# Nanobody design against a bacterial DNA-binding protein

Target sequence: MDEPKMLDCLNKIRQVLKGMITREQVSDWAEIYVSSDDPEIDDDQVWDMLILLSGIDLKDSPHSYLHCADDLNDWIEKYQ

Starting nanobody (VHH): QVQLQESGGGLVQAGGSLRLSCTTSGFVSSIPELSWFRQAPGEEREFVGRINLIGDIIRYADSVKGRFTISRDNAKNTFYLQMNSLKTEDTAVYYCAALTRFSSELYWGQGTQVTVSS

Predicted complex (target, then binder):
């Protein structure tokens, strides 16, 4: 796997939690790979993480993101 | 592209139990995450619980923790919400919602009504 790796994904999540980048910026980044005609992602776990990150800015109501901060922390803990 | 259908709702007395099902038109393996939500009349949709297949992570809202259990049956392409010790405040339309491996969109079912009588 040349791009991206799980560490790249987890660092994006950490940056969101620290307020350094927006959820929309992470979603746009992940969408580069998820919408690609020929993504070179061999690791199924990285692929599933990219799918989750492409939806990191989705909302389940007008006032609430689908994934709260606890969800994001759980992802980091699982894969670090 | 994936269709979700909830079932198993109905009228139950407080303290009772109900089991909701969320049947998918696609393979369950193509759903990295499934969430349950509920919405009472005049209120915003509320998170109930979530199962994340890539990490075996299950999370519940504090209001249902210890009373509700999420599970799945791969052979039937179905997710379940077991609801025990039901309270009148659990009265709502319950929805399942899924992310898939093929899209960043959130897919919603049409909902099933749960009514808890005192």
């Amino acid at each position: 796997m040349d791009e991206p790796k799980m560490l790249d994904c987890l660092n994006k999540i950490r940056q969101v939690l620290k307020g350094m980048i927006t959820r929309e910026q992470v979603s746009d980044w992940a969408e580069i790979y998820v919408s690609s005609d020929d993504p070179e992602i061999d690791d199924d776990q990285v692929w599933d993480m990219l799918i989750l990150l492409s939806g990191i800015d989705l909302k389940d109501s007008p006032h609430s993101y689908l994934h709260c901060a606890d969800d994001l922390n759980d992802w980091i803990e699982k894969y670090q | 592209q994936v269709q979700l259908q909830e079932s198993g709702g109905g009228l139950v007395q407080a303290g009772g139990s109900l089991r909701l099902s969320c049947t998918t038109s696609g393979f369950v393996s193509s759903i990295p995450e499934l969430s349950w939500f509920r919405q009472a009349p005049g209120e915003e949709r509320e998170f109930v619980g979530r199962i994340n297949l890539i990490g075996d992570i299950i999370r519940y809202a504090d209001s249902v923790k210890g009373r509700f259990t999420i599970s799945r049956d791969n052979a039937k392409n179905t997710f379940y919400l077991q609801m025990n010790s039901l309270k009148t405040e659990d009265t709502a339309v319950y929805y399942c919602a899924a992310l898939t491996r093929f899209s960043s969109e959130l897919y919603w079912g049409q909902g099933t009504q749960v009514t808890v009588s005192s």

The site on this bacterial DNA-binding protein combines helices with a loop. The helices present hydrophobic residues (Ile51, Leu52, Trp75) among charged ones (Asp48, Asp70, Asp71, Asp74, Lys78), and the loop adds Leu58, Asp60, Leu66 and His67.

Every structure and binding outcome here is predicted, not measured. Numbering runs sequentially along each chain, without an antibody scheme. Mutations are always in the nanobody, and each design is built on and compared with the best so far, called the working design.

## 1. Ile54 to Arg

Q: Ile54, in CDR2, rests against target Asp48, Leu52 and Tyr79. How does arginine compare?

A: It comes out ahead in the prediction and joins the working design. Arg54 forms a salt bridge with target Asp48 and a hydrogen bond to the backbone of Asp44, while binder Asp56 now pairs with target Lys78. A positive charge probably suits this acidic edge.

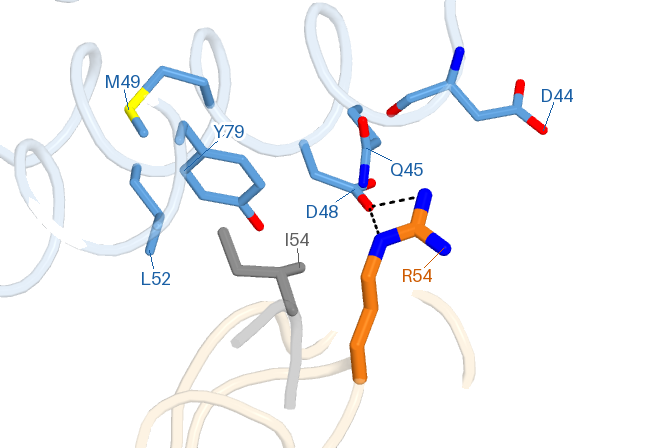
Ile54 to Arg near target Asp44 and Asp48, with the old side chain gray, the new one orange and target residues blue. Only one of the repeated predictions is pictured each time, with dashes for its possible hydrogen bonds; a bond that most other predictions lack is treated as absent in the text.

## 2. Arg59 to Glu

Q: Arg59, in CDR2, forms salt bridges with target Asp70 and Asp71. What follows when its charge is reversed?

A: Binding is predicted to weaken sharply, and no reliable pose emerges. The aspartates likely repel glutamate.

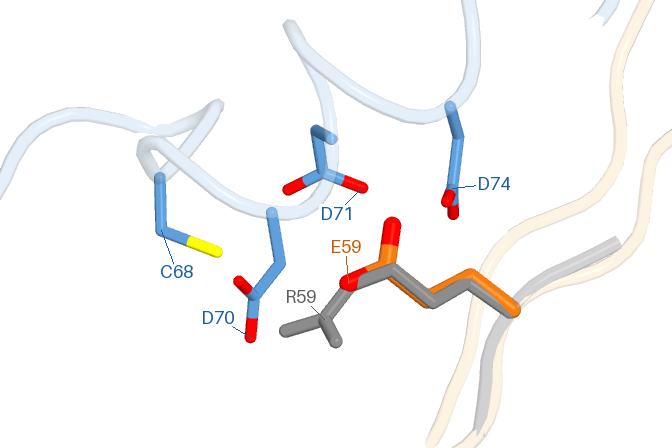
Arg59 to Glu, overlaid on the earlier pose, beside target Asp70, Asp71 and Asp74.

## 3. Asp56 to Tyr, Arg101 to Trp

Q: Asp56 (CDR2) pairs with target Lys78, and Arg101 (CDR3) lies against target Trp47 and Ile51. What if both become aromatic?

A: The design underperforms badly in silico and cannot be placed with confidence. The lost charge pair or the added bulk could be responsible.

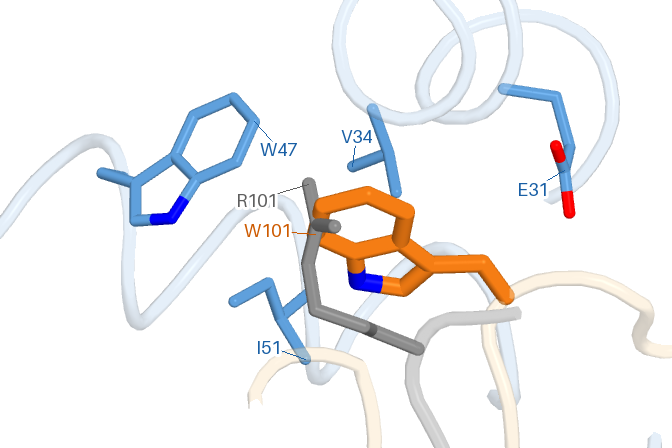
Arg101 to Trp near target Val34, Trp47 and Ile51.

## 4. Pro32 to Lys, Ile57 to Met

Q: Pro32 (CDR1) touches target Ile51, and Ile57 (CDR2) touches target Trp75 and Lys78. How do longer, flexible side chains fare?

A: They come out behind in the prediction. Lys32 makes a salt bridge with target Asp48, and Met57 adds target Asp74 to the old contacts. However, binder Glu33, Asp56 and Trp108 lose their packing against target Leu52, Lys78 and Asp60, respectively. These wider losses may outweigh the local gains.

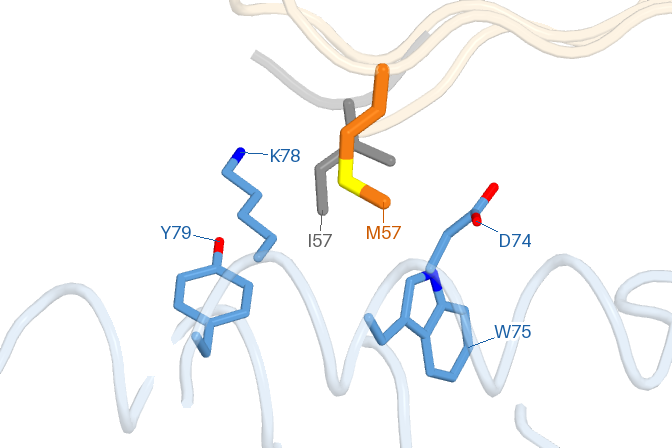
Ile57 to Met beside target Asp74, Trp75 and Lys78.

## 5. Arg50 to Gln, Asn52 to Tyr

Q: In CDR2, Arg50 forms a salt bridge with target Asp71, hydrogen-bonds to the Leu66 backbone and lies against Leu66 and His67. Binder Asn52 only grazes target Tyr79. What do glutamine and tyrosine do here?

A: Predicted binding weakens greatly, leaving the pose uncertain. Losing the arginine's contacts is a plausible cause, though tyrosine may contribute.

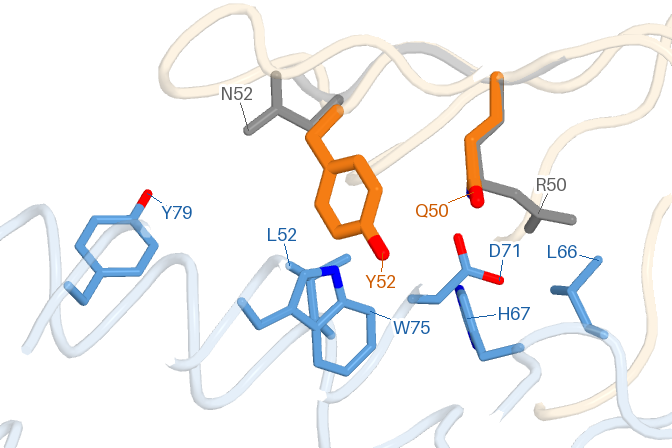
Arg50 to Gln and Asn52 to Tyr, overlaid on the earlier pose, near target Leu66, Asp71 and Tyr79.

## 6. Arg50 to His

Q: Arg50 links target Asp71 to the Leu66 backbone. What happens with histidine as the only mutation?

A: The design falls far behind in the prediction, with no dependable placement. Histidine is shorter and mostly neutral, so it probably cannot maintain that link.

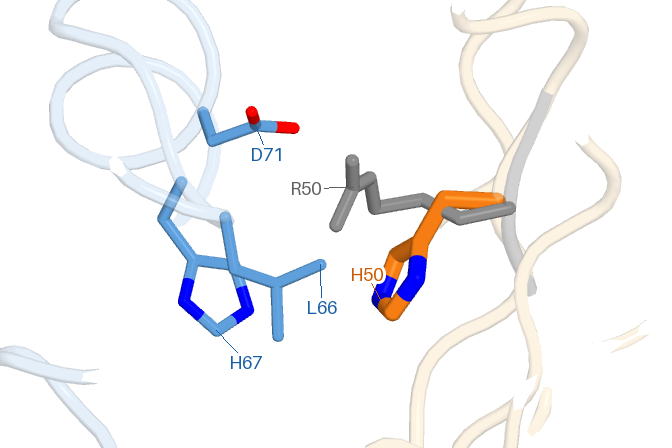
Arg50 to His, overlaid on the earlier pose, beside target Leu66, His67 and Asp71.

## 7. Glu33 to Leu

Q: Glu33, in CDR1, contacts target Leu52 and His67 and hydrogen-bonds to the histidine. How does hydrophobic leucine compare?

A: It underperforms by a wide margin in silico, and the binding mode is unresolved. Leucine's side chain cannot hydrogen-bond, which suggests that the polar contact matters.

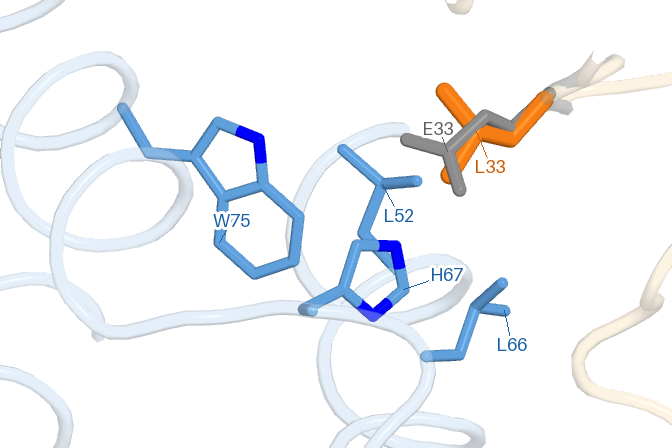
Glu33 to Leu, overlaid on the earlier pose, near target Leu52 and His67.

## 8. Arg50 to Tyr

Q: Arg50 meets target Leu66, His67 and Asp71. What does tyrosine, with its ring and hydroxyl, do in that space?

A: It is predicted to weaken binding severely, and no convincing complex results. Size and a hydrogen-bond donor apparently cannot replace arginine's flexible reach and charge.

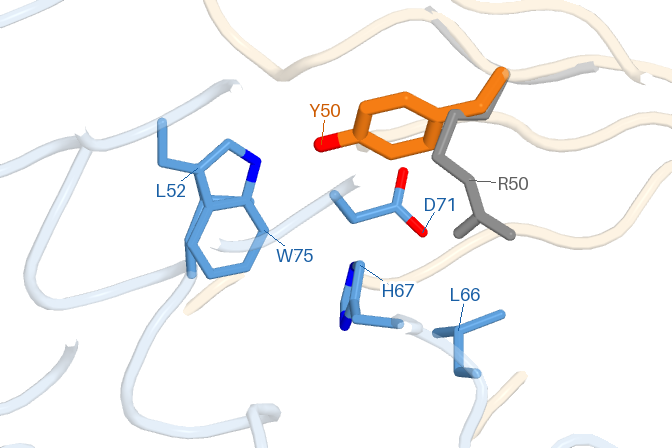
Arg50 to Tyr, overlaid on the earlier pose, among target Leu66, His67, Asp71 and Trp75.

## 9. Arg50 to Ser

Q: Arg50 reaches both target Asp71 and the loop at Leu66. What about a small, polar serine?

A: This design lands far behind in the prediction, without a settled pose. Serine is uncharged and likely too short to span the gap.

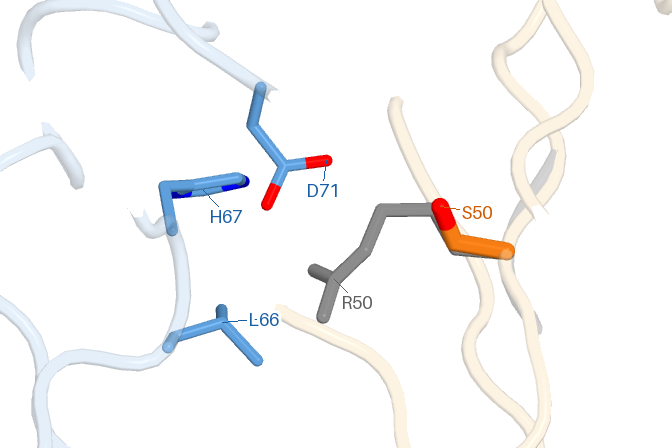
Arg50 to Ser, overlaid on the earlier pose, near target Leu66, His67 and Asp71.

## 10. Ser35 to Arg, Ile57 to Leu

Q: Ser35 (CDR1) just brushes target Leu66, while Ile57 sits against target Trp75 and Lys78. What comes of enlarging the first and reshaping the second?

A: The pair underperforms heavily in silico and yields no trustworthy pose. Arginine may crowd the interface, but its effect cannot be separated from leucine's.

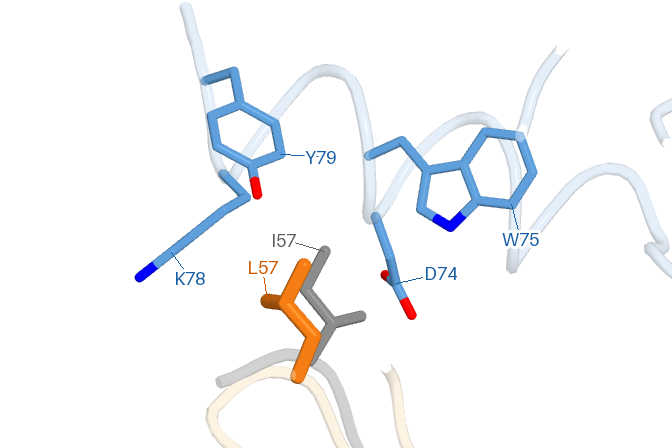
Ile57 to Leu, overlaid on the earlier pose, beside target Trp75 and Lys78.

## 11. Pro32 to Gln, Arg59 to Ser

Q: Pro32 contacts target Ile51, and Arg59 pairs with target Asp70 and Asp71. How do neutral, polar replacements fare?

A: Much weaker binding is predicted, with the nanobody's position in doubt. Losing the positive charge at 59 would fit design 2, although the proline may also matter.

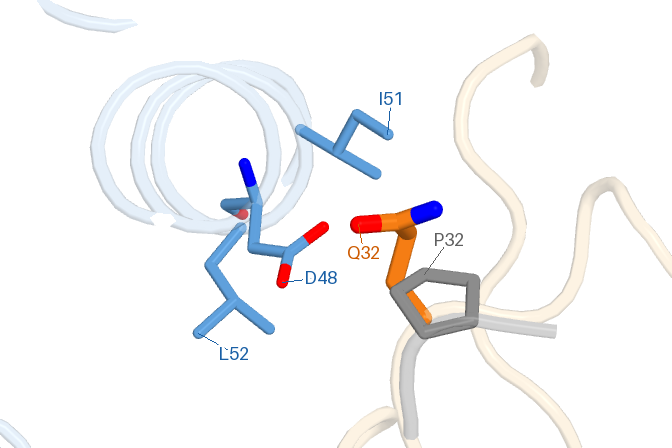
Pro32 to Gln, overlaid on the earlier pose, near target Asp48, Ile51 and Leu52.

## 12. Pro32 to Val, Ile57 to Ser

Q: Pro32 leans on target Ile51, and Ile57 on target Trp75 and Lys78. What happens with valine and serine?

A: The design trails far behind in the prediction, and its contacts cannot be read reliably. Removing proline may loosen CDR1 and serine offers little hydrophobic surface, but neither effect is isolated.

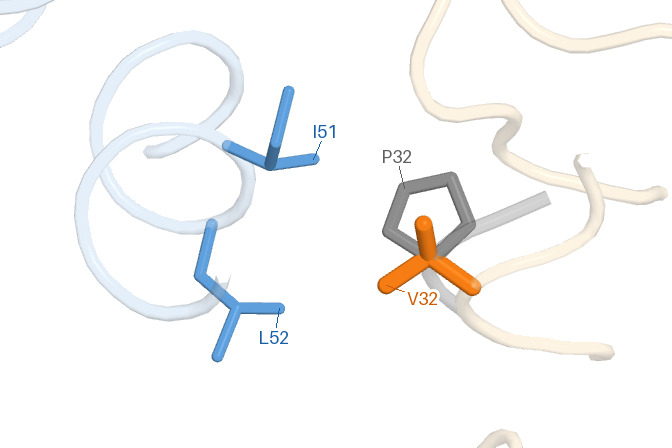
Pro32 to Val beside target Ile51 and Leu52.

## 13. Leu99 to Thr, Arg101 to Leu

Q: In the working design's CDR3, Leu99 touches target Leu52 and Leu58, and Arg101 touches target Trp47 and Ile51. What do threonine and leucine change?

A: Together they are predicted to strengthen binding greatly, and both are carried forward. Thr99 keeps the contact with target Leu58, while Leu101 settles against target Val34 and Ile51. Leucine plausibly suits this hydrophobic patch better than a charged residue, though the gain belongs to the pair.

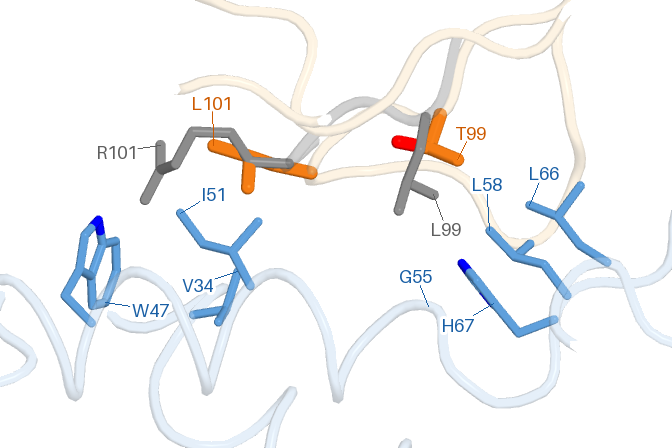
Leu99 to Thr and Arg101 to Leu near target Val34, Trp47, Ile51 and Leu58.

## 14. Arg54 to Leu

Q: Arg54 holds a salt bridge with target Asp48. How does leucine do here?

A: It comes out far behind in the prediction. Leu54 still touches target Asp48 but cannot pair with its charge, and binder Glu33 loses contact with target Leu52. As in design 1, this position seems to prefer a positive side chain to an aliphatic one.

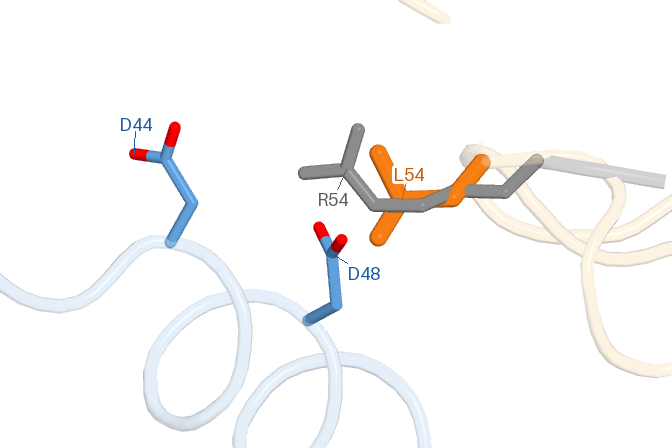
Arg54 to Leu beside target Asp44 and Asp48.

## 15. Gly55 to Leu, Thr99 to Tyr

Q: Gly55 (CDR2) has no consistent target contact, and Thr99 touches target Leu58. What if both grow larger?

A: The result outperforms the working design in silico and replaces it. Leu55 nestles among target Met49, Leu52, Trp75, Lys78 and Tyr79, and its backbone hydrogen-bonds to Lys78. Binder Tyr99 reaches target Leu66 as well as Leu58, and binder Asn52 and Arg54 gain packing against target Leu52.

Some contacts go, including the salt bridge from binder Asp56 to target Lys78 and the packing of binder Ile57 against target Trp75. Burying more hydrophobic surface probably compensates, though neither mutation is tested alone.

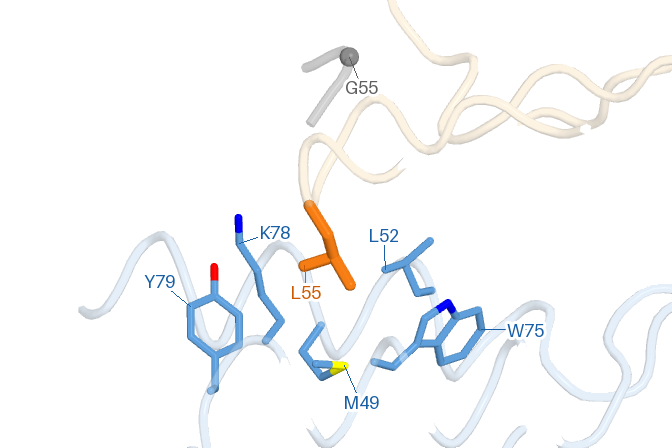
Gly55 to Leu, with the old binder overlaid on the new pose, among target Met49, Leu52, Trp75, Lys78 and Tyr79.

## 16. Glu33 to Met, Leu55 to Arg

Q: Glu33 hydrogen-bonds to target His67, and Leu55 occupies the patch around target Trp75. What follows from removing a charge at 33 and adding one at 55?

A: Predicted binding drops steeply, and no clear pose remains. Methionine gives up glutamate's polar tip, as leucine does in design 7, while arginine may bring charge into a largely nonpolar space. Either could explain the result.

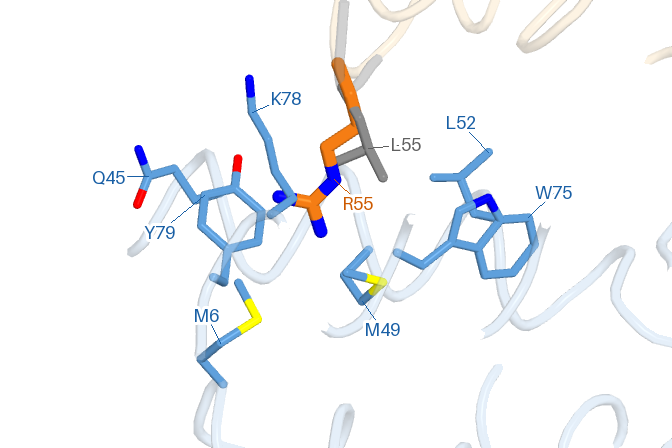
Leu55 to Arg, overlaid on the earlier pose, near target Met49, Trp75 and Tyr79.

## 17. Leu106 to Val

Q: Leu106, in CDR3, rests on target Asp60 and Leu66. How does the shorter valine compare?

A: The two are about level in the prediction, so the working design keeps leucine. Val106 only skims target Leu58, Lys59 and Leu66, while binder Tyr99 gains contact with target His67, perhaps offsetting the looser fit.

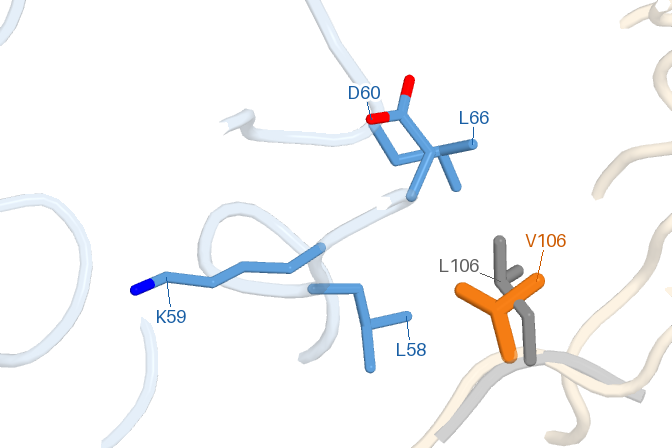
Leu106 to Val near target Leu58, Lys59, Asp60 and Leu66.

## What the target wants from a binder

Design 15 is the best overall and far outperforms the start in silico. It carries Ile54 to Arg, Gly55 to Leu, Leu99 to Tyr and Arg101 to Leu, and its interface is predicted with confidence.

Final nanobody: QVQLQESGGGLVQAGGSLRLSCTTSGFVSSIPELSWFRQAPGEEREFVGRINLRLDIIRYADSVKGRFTISRDNAKNTFYLQMNSLKTEDTAVYYCAAYTLFSSELYWGQGTQVTVSS

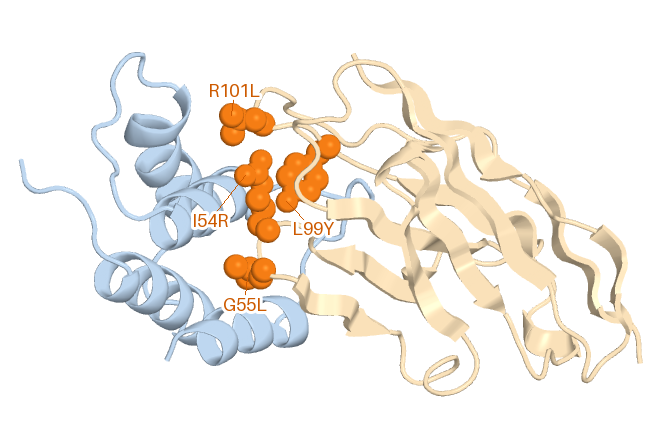
The final complex, with the target pale blue, the binder pale orange and side chains that differ from the start as orange spheres.

The predictions favor arginines facing the target's aspartates: binder Arg54 at target Asp48, and binder Arg50 and Arg59 at target Asp71. They also favor binder Glu33, which hydrogen-bonds to target His67. These preferences have the firmest support, because each is tested by a mutation made alone.

Alongside these polar contacts, the predictions favor covering hydrophobic surface, with leucine at 55 against the target's Trp75 patch, tyrosine at 99 against target Leu58 and Leu66, and leucine at 101 against target Val34. This evidence comes from paired mutations and is less specific. Framework residues Phe37 and Trp108 support the interface near target Asp60 but are untested, and binder position 106 accepts leucine or valine.

The predictions argue against removing or reversing those positive charges, and against making position 33 hydrophobic. Keeping binder Pro32 and Ile57 also looks prudent, since every design that changes either comes out behind, although always with another mutation present.